Substitutions in a helical minibinder against ribosomal protein bL21

The binder covers a surface of bacterial large ribosomal subunit protein bL21 that is made mostly of β-strands, with a few adjoining loops. Leucine, valine and isoleucine side chains lie there alongside charged and polar ones.

Target sequence: MEAIIKTGGHQYRVKEGDTIKVQKIDQEVGTKVKFDEVLLLKDGEKVIVGNPKVENAYVEGTIKEQGREKKIIVFFYRHKTRNKKKQGHRQPYTLVTIDKIVGEVS

Starting binder, 75 residues: SEAEEFIRRAKEMAKRLSGSFRRAFLKSIDMAEEAMEAIEEAEEEGEDEEALERARERLENALNALDFLLDEAQQ

This is the structural model for those sequences.
Amino acid sequence: MEAIIKTGGHQYRVKEGDTIKVQKIDQEVGTKVKFDEVLLLKDGEKVIVGNPKVENAYVEGTIKEQGREKKIIVFFYRHKTRNKKKQGHRQPYTLVTIDKIVGEVS
Amino acid sequence: SEAEEFIRRAKEMAKRLSGSFRRAFLKSIDMAEEAMEAIEEAEEEGEDEEALERARERLENALNALDFLLDEAQQ
Repeated sequence: MEAIIKTGGHQYRVKEGDTIKVQKIDQEVGTKVKFDEVLLLKDGEKVIVGNPKVENAYVEGTIKEQGREKKIIVFFYRHKTRNKKKQGHRQPYTLVTIDKIVGEVS
Repeated sequence: SEAEEFIRRAKEMAKRLSGSFRRAFLKSIDMAEEAMEAIEEAEEEGEDEEALERARERLENALNALDFLLDEAQQ
């Protein structure tokens, strides 16, 4: 079974056993998480698409890792200062392993 | 446009499909066309950035669904 989920403003094509890198979920490694914004489900030859989401569908995963992206340089523009501010930034992320996809495909 | 050309290709592919796969293809095409119309209307009015952003999100969702369905149909 496969699904498209939307989380953290991004979409992911997932199947059971996949590990995806998502926007940080502030929970410990080993915590179960649930993604309920499912946009498409496919089970074998059967597929449904949501408008906007598939009803009564969700994806369960387990947090595998909490990490940060490699350093990037960002600029901040502020009205009062008008100066460009150069700042190092490491975007936090969470790796989630997909445990199961739950939903019905008619 | 690129989106219009992509949708035209998806319509041709849908003619070869049946069952739930065909229905999902056609529904996603309808969603994409409705979103493109909403984008044009929001741009023409020029005032409602939230409506424009919502319409662009709807288009993104529909095109991603179509892209997935096209990949699956070609396997």

At the start, helix 2 of the binder runs along target Val47, Val49 and Asn51. Helix 3 covers target Ile4, Leu39 and Leu40 and reaches the target's polar Glu2, Lys6, Gln11, Arg13 and Lys42. Every outcome is computed from a predicted structure, and nothing is measured. Each trial is made on the best design so far, called the parent sequence, and compared with it. All substitutions are in the binder.

Trial 1 makes Ala65→Val in helix 3, where the alanine only grazes target Ile4, Leu40 and Val49. The predicted effect is neutral, and the parent sequence stays. Valine rests against target Leu39 and Val49, and helix 2 gains some loop contacts, but binder Asn64 loses its packing on target Gln11 and binder Asp67 its salt bridge to target Arg13. The gains and losses may cancel.

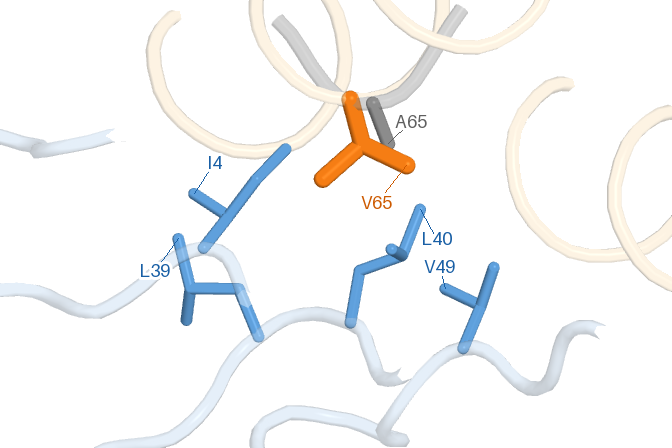
Ala65→Val beside target Ile4, Leu39, Leu40 and Val49, with the old side chain gray, the new one orange and target residues blue. Dashes in these pictures mark polar contacts in a single prediction; only those that persist from model to model count as bonds in the text.

Trial 2 makes Glu57→Asp, shortening a helix 3 side chain that forms a salt bridge with target Lys6. The prediction is essentially unchanged, so glutamate remains. Aspartate makes the same bridge, which suggests that either length brings the charge close enough.

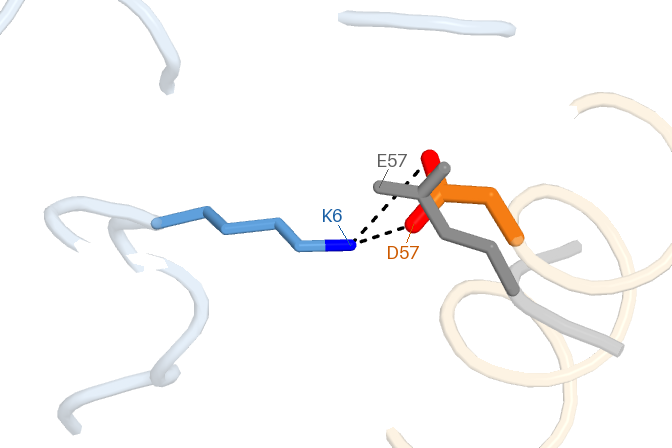
Glu57→Asp beside target Lys6.

Trial 3 makes Asn64→Ala in helix 3. The asparagine lies against target Gln11 and hydrogen-bonds to it. The predicted effect is positive, and the variant becomes the parent sequence. Alanine keeps the contact without the hydrogen bond, while binder Asn61 gains packing on target Lys6. Possibly the amide's bond does not repay the cost of shedding water, and a small, helix-favoring residue serves better.

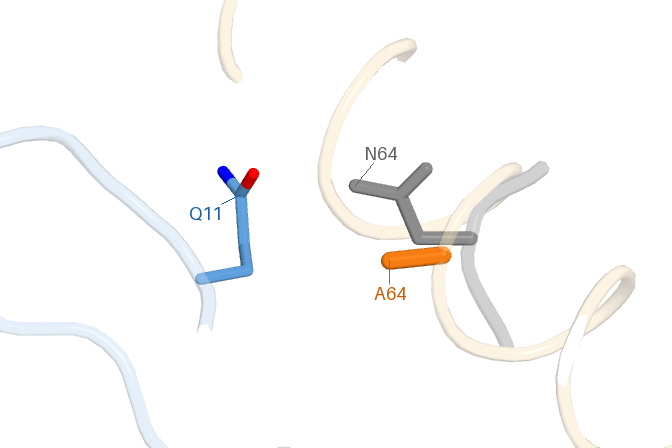
Asn64→Ala beside target Gln11.

Trial 4 pairs Ala24→Arg in helix 2 with Glu57→Pro. The alanine just brushes target Val47 and Val49, and the glutamate packs and pairs with target Lys6. The predicted effect is strongly negative, and both are dropped. The binder can no longer be placed reliably, so its new contacts are unknown. Arginine may crowd the valines, and proline may distort helix 3 while removing a salt bridge; either could be responsible.

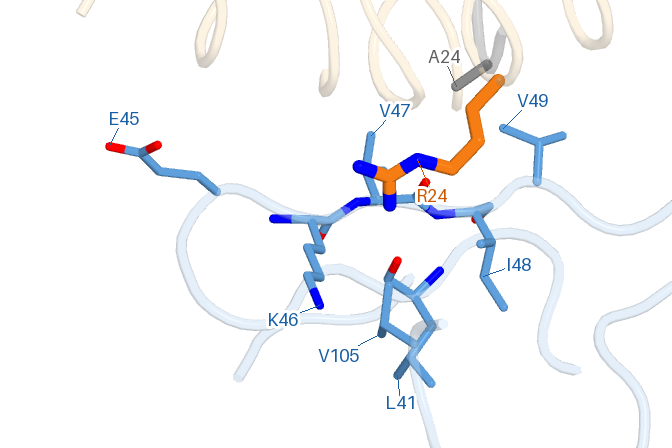
Ala24→Arg, with the variant laid onto the earlier design's pose, near target Glu45, Lys46, Val47, Ile48 and Val49.

Trial 5 changes helix 2 with Phe21→His and Met31→Ser. The phenylalanine touches target Val47, and the methionine lies on target Gly50 and Asn51. This pair has a large negative predicted effect and is discarded. No dependable arrangement of the complex emerges. Both substitutions make the helix face more polar, so lost nonpolar packing is a plausible cause, though their shares cannot be separated.

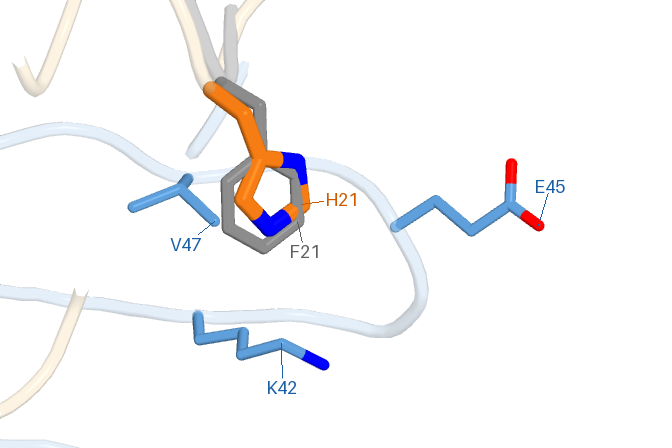
Phe21→His near target Lys42, Glu45 and Val47.

Trial 6 makes Phe68→Asp in helix 3, where the ring sits among target Ile4, Arg13, Leu40 and Lys42. The predicted effect is strongly negative, and phenylalanine stays. The variant has no well-defined position on the target. Despite the basic neighbors, this site probably calls for a nonpolar group that covers the isoleucine, the leucine and the hydrocarbon stems of arginine and lysine.

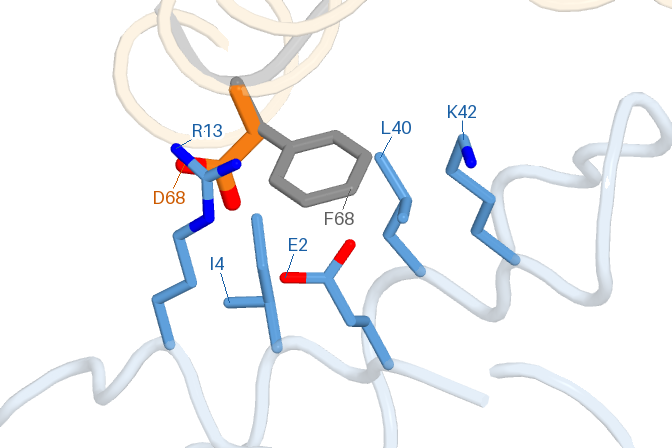
Phe68→Asp, with the variant laid onto the earlier design's pose, among target Glu2, Ile4, Arg13, Leu40 and Lys42.

Trial 7 combines Glu60→Ile, Asn61→Glu and Asp71→Lys in helix 3. Glu60 hardly reaches target Gln11, Asn61 hydrogen-bonds to that glutamine and touches target Lys6 and Leu39, and Asp71 pairs with target Arg13. Together their predicted effect is negative, and none is kept. Ile60 remains marginal, Glu61 trades the hydrogen bond for a salt bridge to target Lys6, and Lys71 finds no lasting partner. Reversing the charge near the arginine is a likely cost, but it is not tested alone.

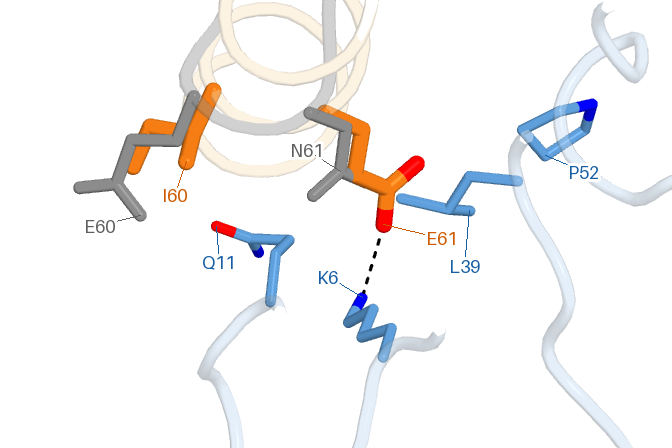
Asn61→Glu and Glu60→Ile with target Lys6, Gln11, Leu39 and Pro52.

Trial 8 joins Ala65→Val with Glu72→Lys. The alanine lightly touches target Ile4 and Leu40. The glutamate, near the end of helix 3, bridges to target Lys42 and also lies close to target Glu2. A strongly positive predicted effect carries both into the parent sequence. Val65 packs against target Leu40 and Val49, and Lys72 pairs with target Glu2 while still lying along Lys42, although binder Leu69 loses contact with target Val47. Since valine alone is neutral in trial 1, turning repulsion into attraction is the likelier explanation, but the valine may contribute in this newer background.

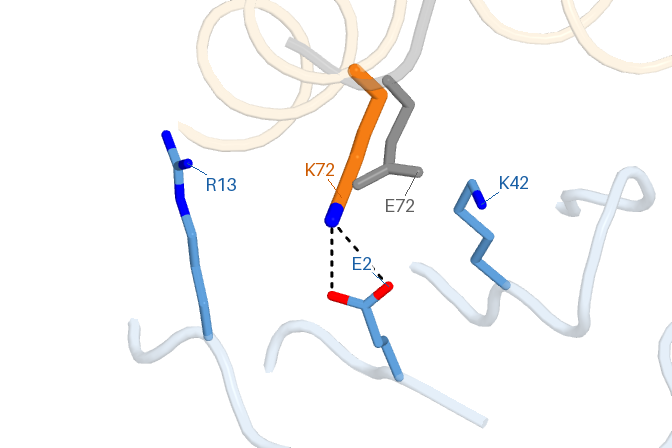
Glu72→Lys with target Glu2, Arg13 and Lys42.

Trial 9 makes Lys27→Met in helix 2, together with Glu57→Asp and Asn61→Asp. Lys27 touches target Asn51, Glu57 packs and pairs with target Lys6, and Asn61 hydrogen-bonds to target Lys6 and Gln11 while touching Leu39. The net predicted effect is neutral, leaving the parent sequence as it is. Met27 contacts target Val49 instead, and both aspartates bridge to target Lys6. A second acid sharing one lysine may add little.

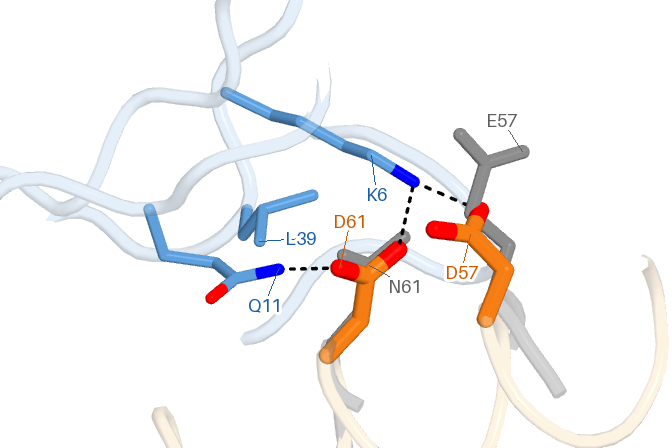
Asn61→Asp and Glu57→Asp with target Lys6, Gln11 and Leu39.

Trial 10 tests Asn61→Asp alone, replacing the amide that contacts target Lys6, Gln11 and Leu39. Its predicted effect is also neutral, and asparagine is retained. Aspartate keeps all these neighbors, with a salt bridge to the lysine in place of a hydrogen bond. The added attraction may be offset by the cost of partly burying a charge.

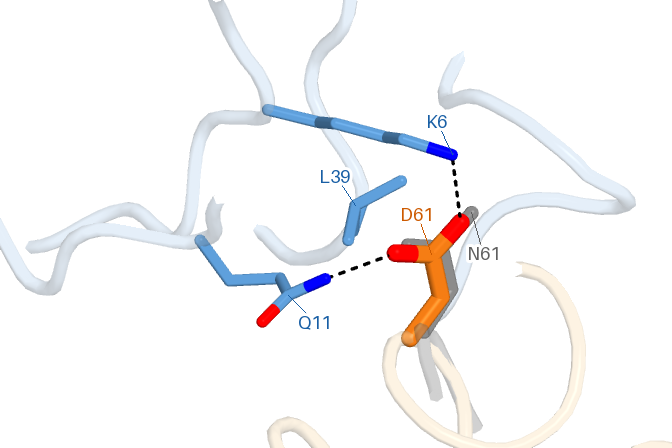
Asn61→Asp with target Lys6, Gln11 and Leu39.

Trial 11 makes Phe68→Ile. In this parent sequence the ring touches target Glu2, Ile4, Arg13, Leu40 and Lys42. The substitution is rejected, with a strongly negative predicted effect. The binder's placement becomes uncertain. Hydrophobicity alone appears insufficient, perhaps because a shorter, β-branched side chain cannot span the patch as a flat ring does.

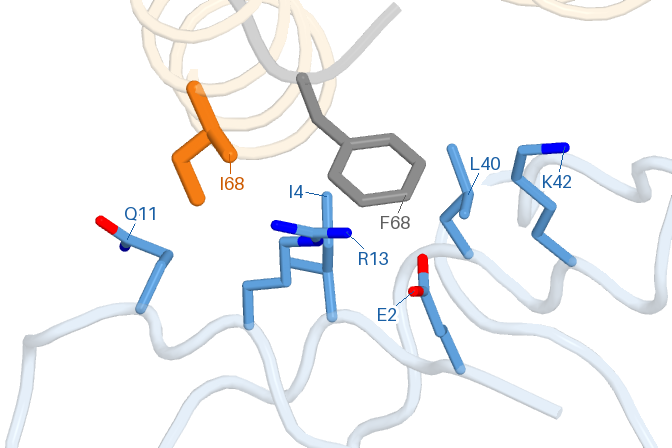
Phe68→Ile among target Glu2, Ile4, Gln11, Arg13, Leu40 and Lys42.

Trial 12 combines Asn61→Asp, Phe68→Leu and Lys72→Glu. The asparagine hydrogen-bonds to target Lys6 and Gln11, the ring covers the patch just described, and the lysine pairs with target Glu2. The predicted effect is negative and large, so the parent sequence stands. Asp61 behaves as in trial 10. Leu68 reaches target Ile4, Arg13 and Leu40 but not Glu2 or Lys42, and Glu72 bridges to target Lys42 while again facing the like charge of Glu2. Binder Glu57 also loses packing, and binder Asp67 its salt bridge. Because Asn61→Asp is neutral alone, the loss probably comes from position 68, position 72 or both.

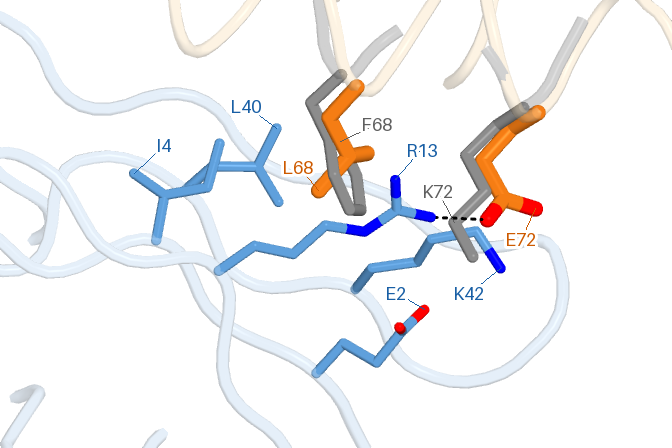
Phe68→Leu and Lys72→Glu with target Glu2, Ile4, Arg13, Leu40 and Lys42.

Trial 13 makes Ala64→Leu and Asp67→Tyr in helix 3. The alanine rests on target Gln11, and the aspartate pairs with target Arg13. Neither is kept, as the predicted effect is strongly negative. Leucine touches target Ile4 as well as Gln11, but tyrosine makes no consistent contact. Binder Asn61 loses its hydrogen bond to target Lys6, and binder Phe68 its contact with target Glu2. The Asp67 bridge also disappears in trial 1 without a net penalty, so added bulk shifting the helix may be part of the cause.

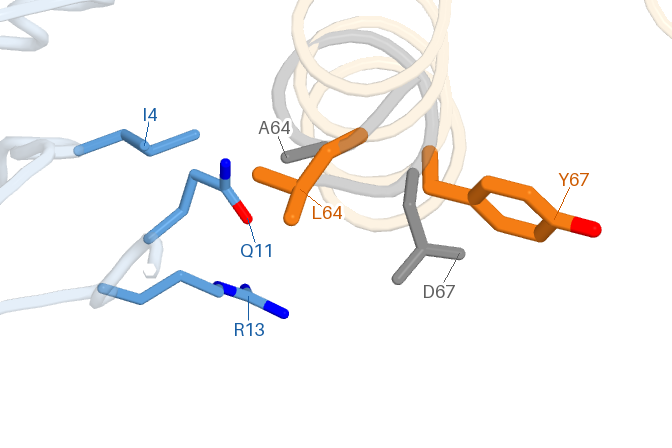
Ala64→Leu and Asp67→Tyr with target Ile4, Gln11 and Arg13.

Trial 14 makes Ala24→Ile, at an alanine that now sits against target Val47. Here the predicted effect is negative, and alanine stays. Isoleucine touches the same valine, but binder Ser20 loses its hydrogen bond to that residue's backbone and binder Phe21 its packing there. Binder Lys27 also leaves target Asn51. The larger side chain seems to prop helix 2 away from the target.

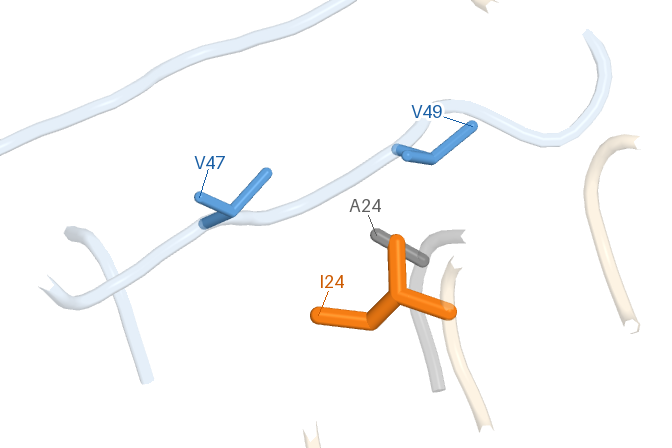
Ala24→Ile beside target Val47 and Val49.

Trial 15 makes Glu50→Arg at a helix 3 position with no persistent target contact. The predicted effect is neutral, and the substitution is not adopted. Arginine finds no partner either, which probably explains why reversing this charge matters so little.

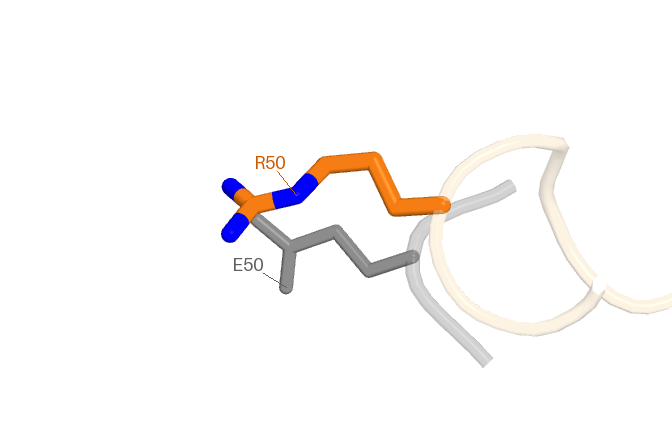
Glu50→Arg, with no target residue close enough to be drawn.

Trial 16 combines Phe21→Met and Ser28→Met in helix 2 with Glu57→Asp. Phe21 lies on target Val47, Ser28 skims target Val49, and Glu57 packs and pairs with target Lys6. The predicted effect is positive, and all three enter the parent sequence. Met21 keeps the valine contact, Met28 packs against target Val49, and Asp57 keeps the salt bridge. Binder Ala24 now also touches target Val49, while binder Val65 exchanges that contact for target Leu39. With Glu57→Asp neutral in trial 2, fuller nonpolar coverage by helix 2 is the likely benefit, though neither methionine is tested alone.

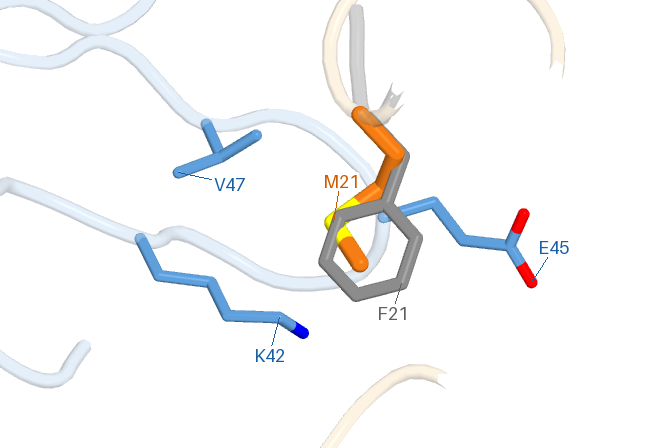
Phe21→Met near target Lys42, Glu45 and Val47.

Trial 17 makes Glu60→Asp, where the glutamate now leans on target Gln11. The prediction hardly moves, and glutamate is retained. Aspartate hydrogen-bonds to the same glutamine, apparently an even exchange for the packing.

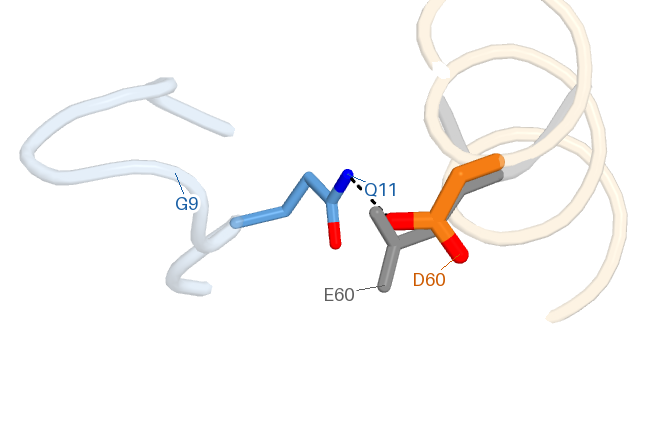
Glu60→Asp near target Gly9 and Gln11.

The best design overall comes from trial 16 and carries Phe21→Met, Ser28→Met, Glu57→Asp, Asn64→Ala, Ala65→Val and Glu72→Lys. Relative to the start, their combined predicted effect is strongly positive, and the interface is modelled with confidence.

Final binder: SEAEEFIRRAKEMAKRLSGSMRRAFLKMIDMAEEAMEAIEEAEEEGEDEEALERARDRLENALAVLDFLLDKAQQ

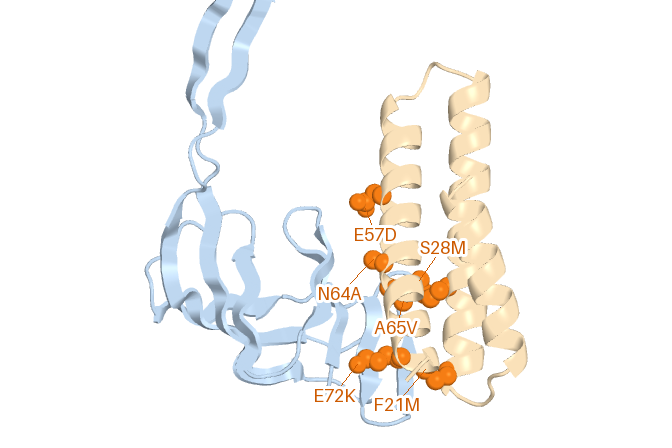
The whole final complex, with the target pale blue, the binder pale orange and side chains that differ from the start as orange spheres.

Against this target, the predictions favor phenylalanine at binder position 68, spread over target Ile4 and Leu40 and their charged neighbors. Every variant that replaces it fares far worse. Nearby they favor a small alanine at 64, and valine at 65 together with a lysine at 72 that faces target Glu2. The favored design keeps acids at binder positions 67 and 71 opposite target Arg13. Either acid serves at binder position 57 opposite target Lys6, and asparagine or aspartate serves at 61 beside target Gln11.

On helix 2, the predictions favor nonpolar cover for target Val47, Val49 and the following loop, supplied here by binder methionines at 21, 28 and 31. A small alanine at binder position 24 appears to let Ser20 reach the target backbone. They argue against bulk at 24 and against losing the ring at 68. On evidence from combined substitutions only, they also argue against polar residues at 21 and 31, proline at 57, large residues at 64 and 67, and like charges facing target Glu2 or Arg13.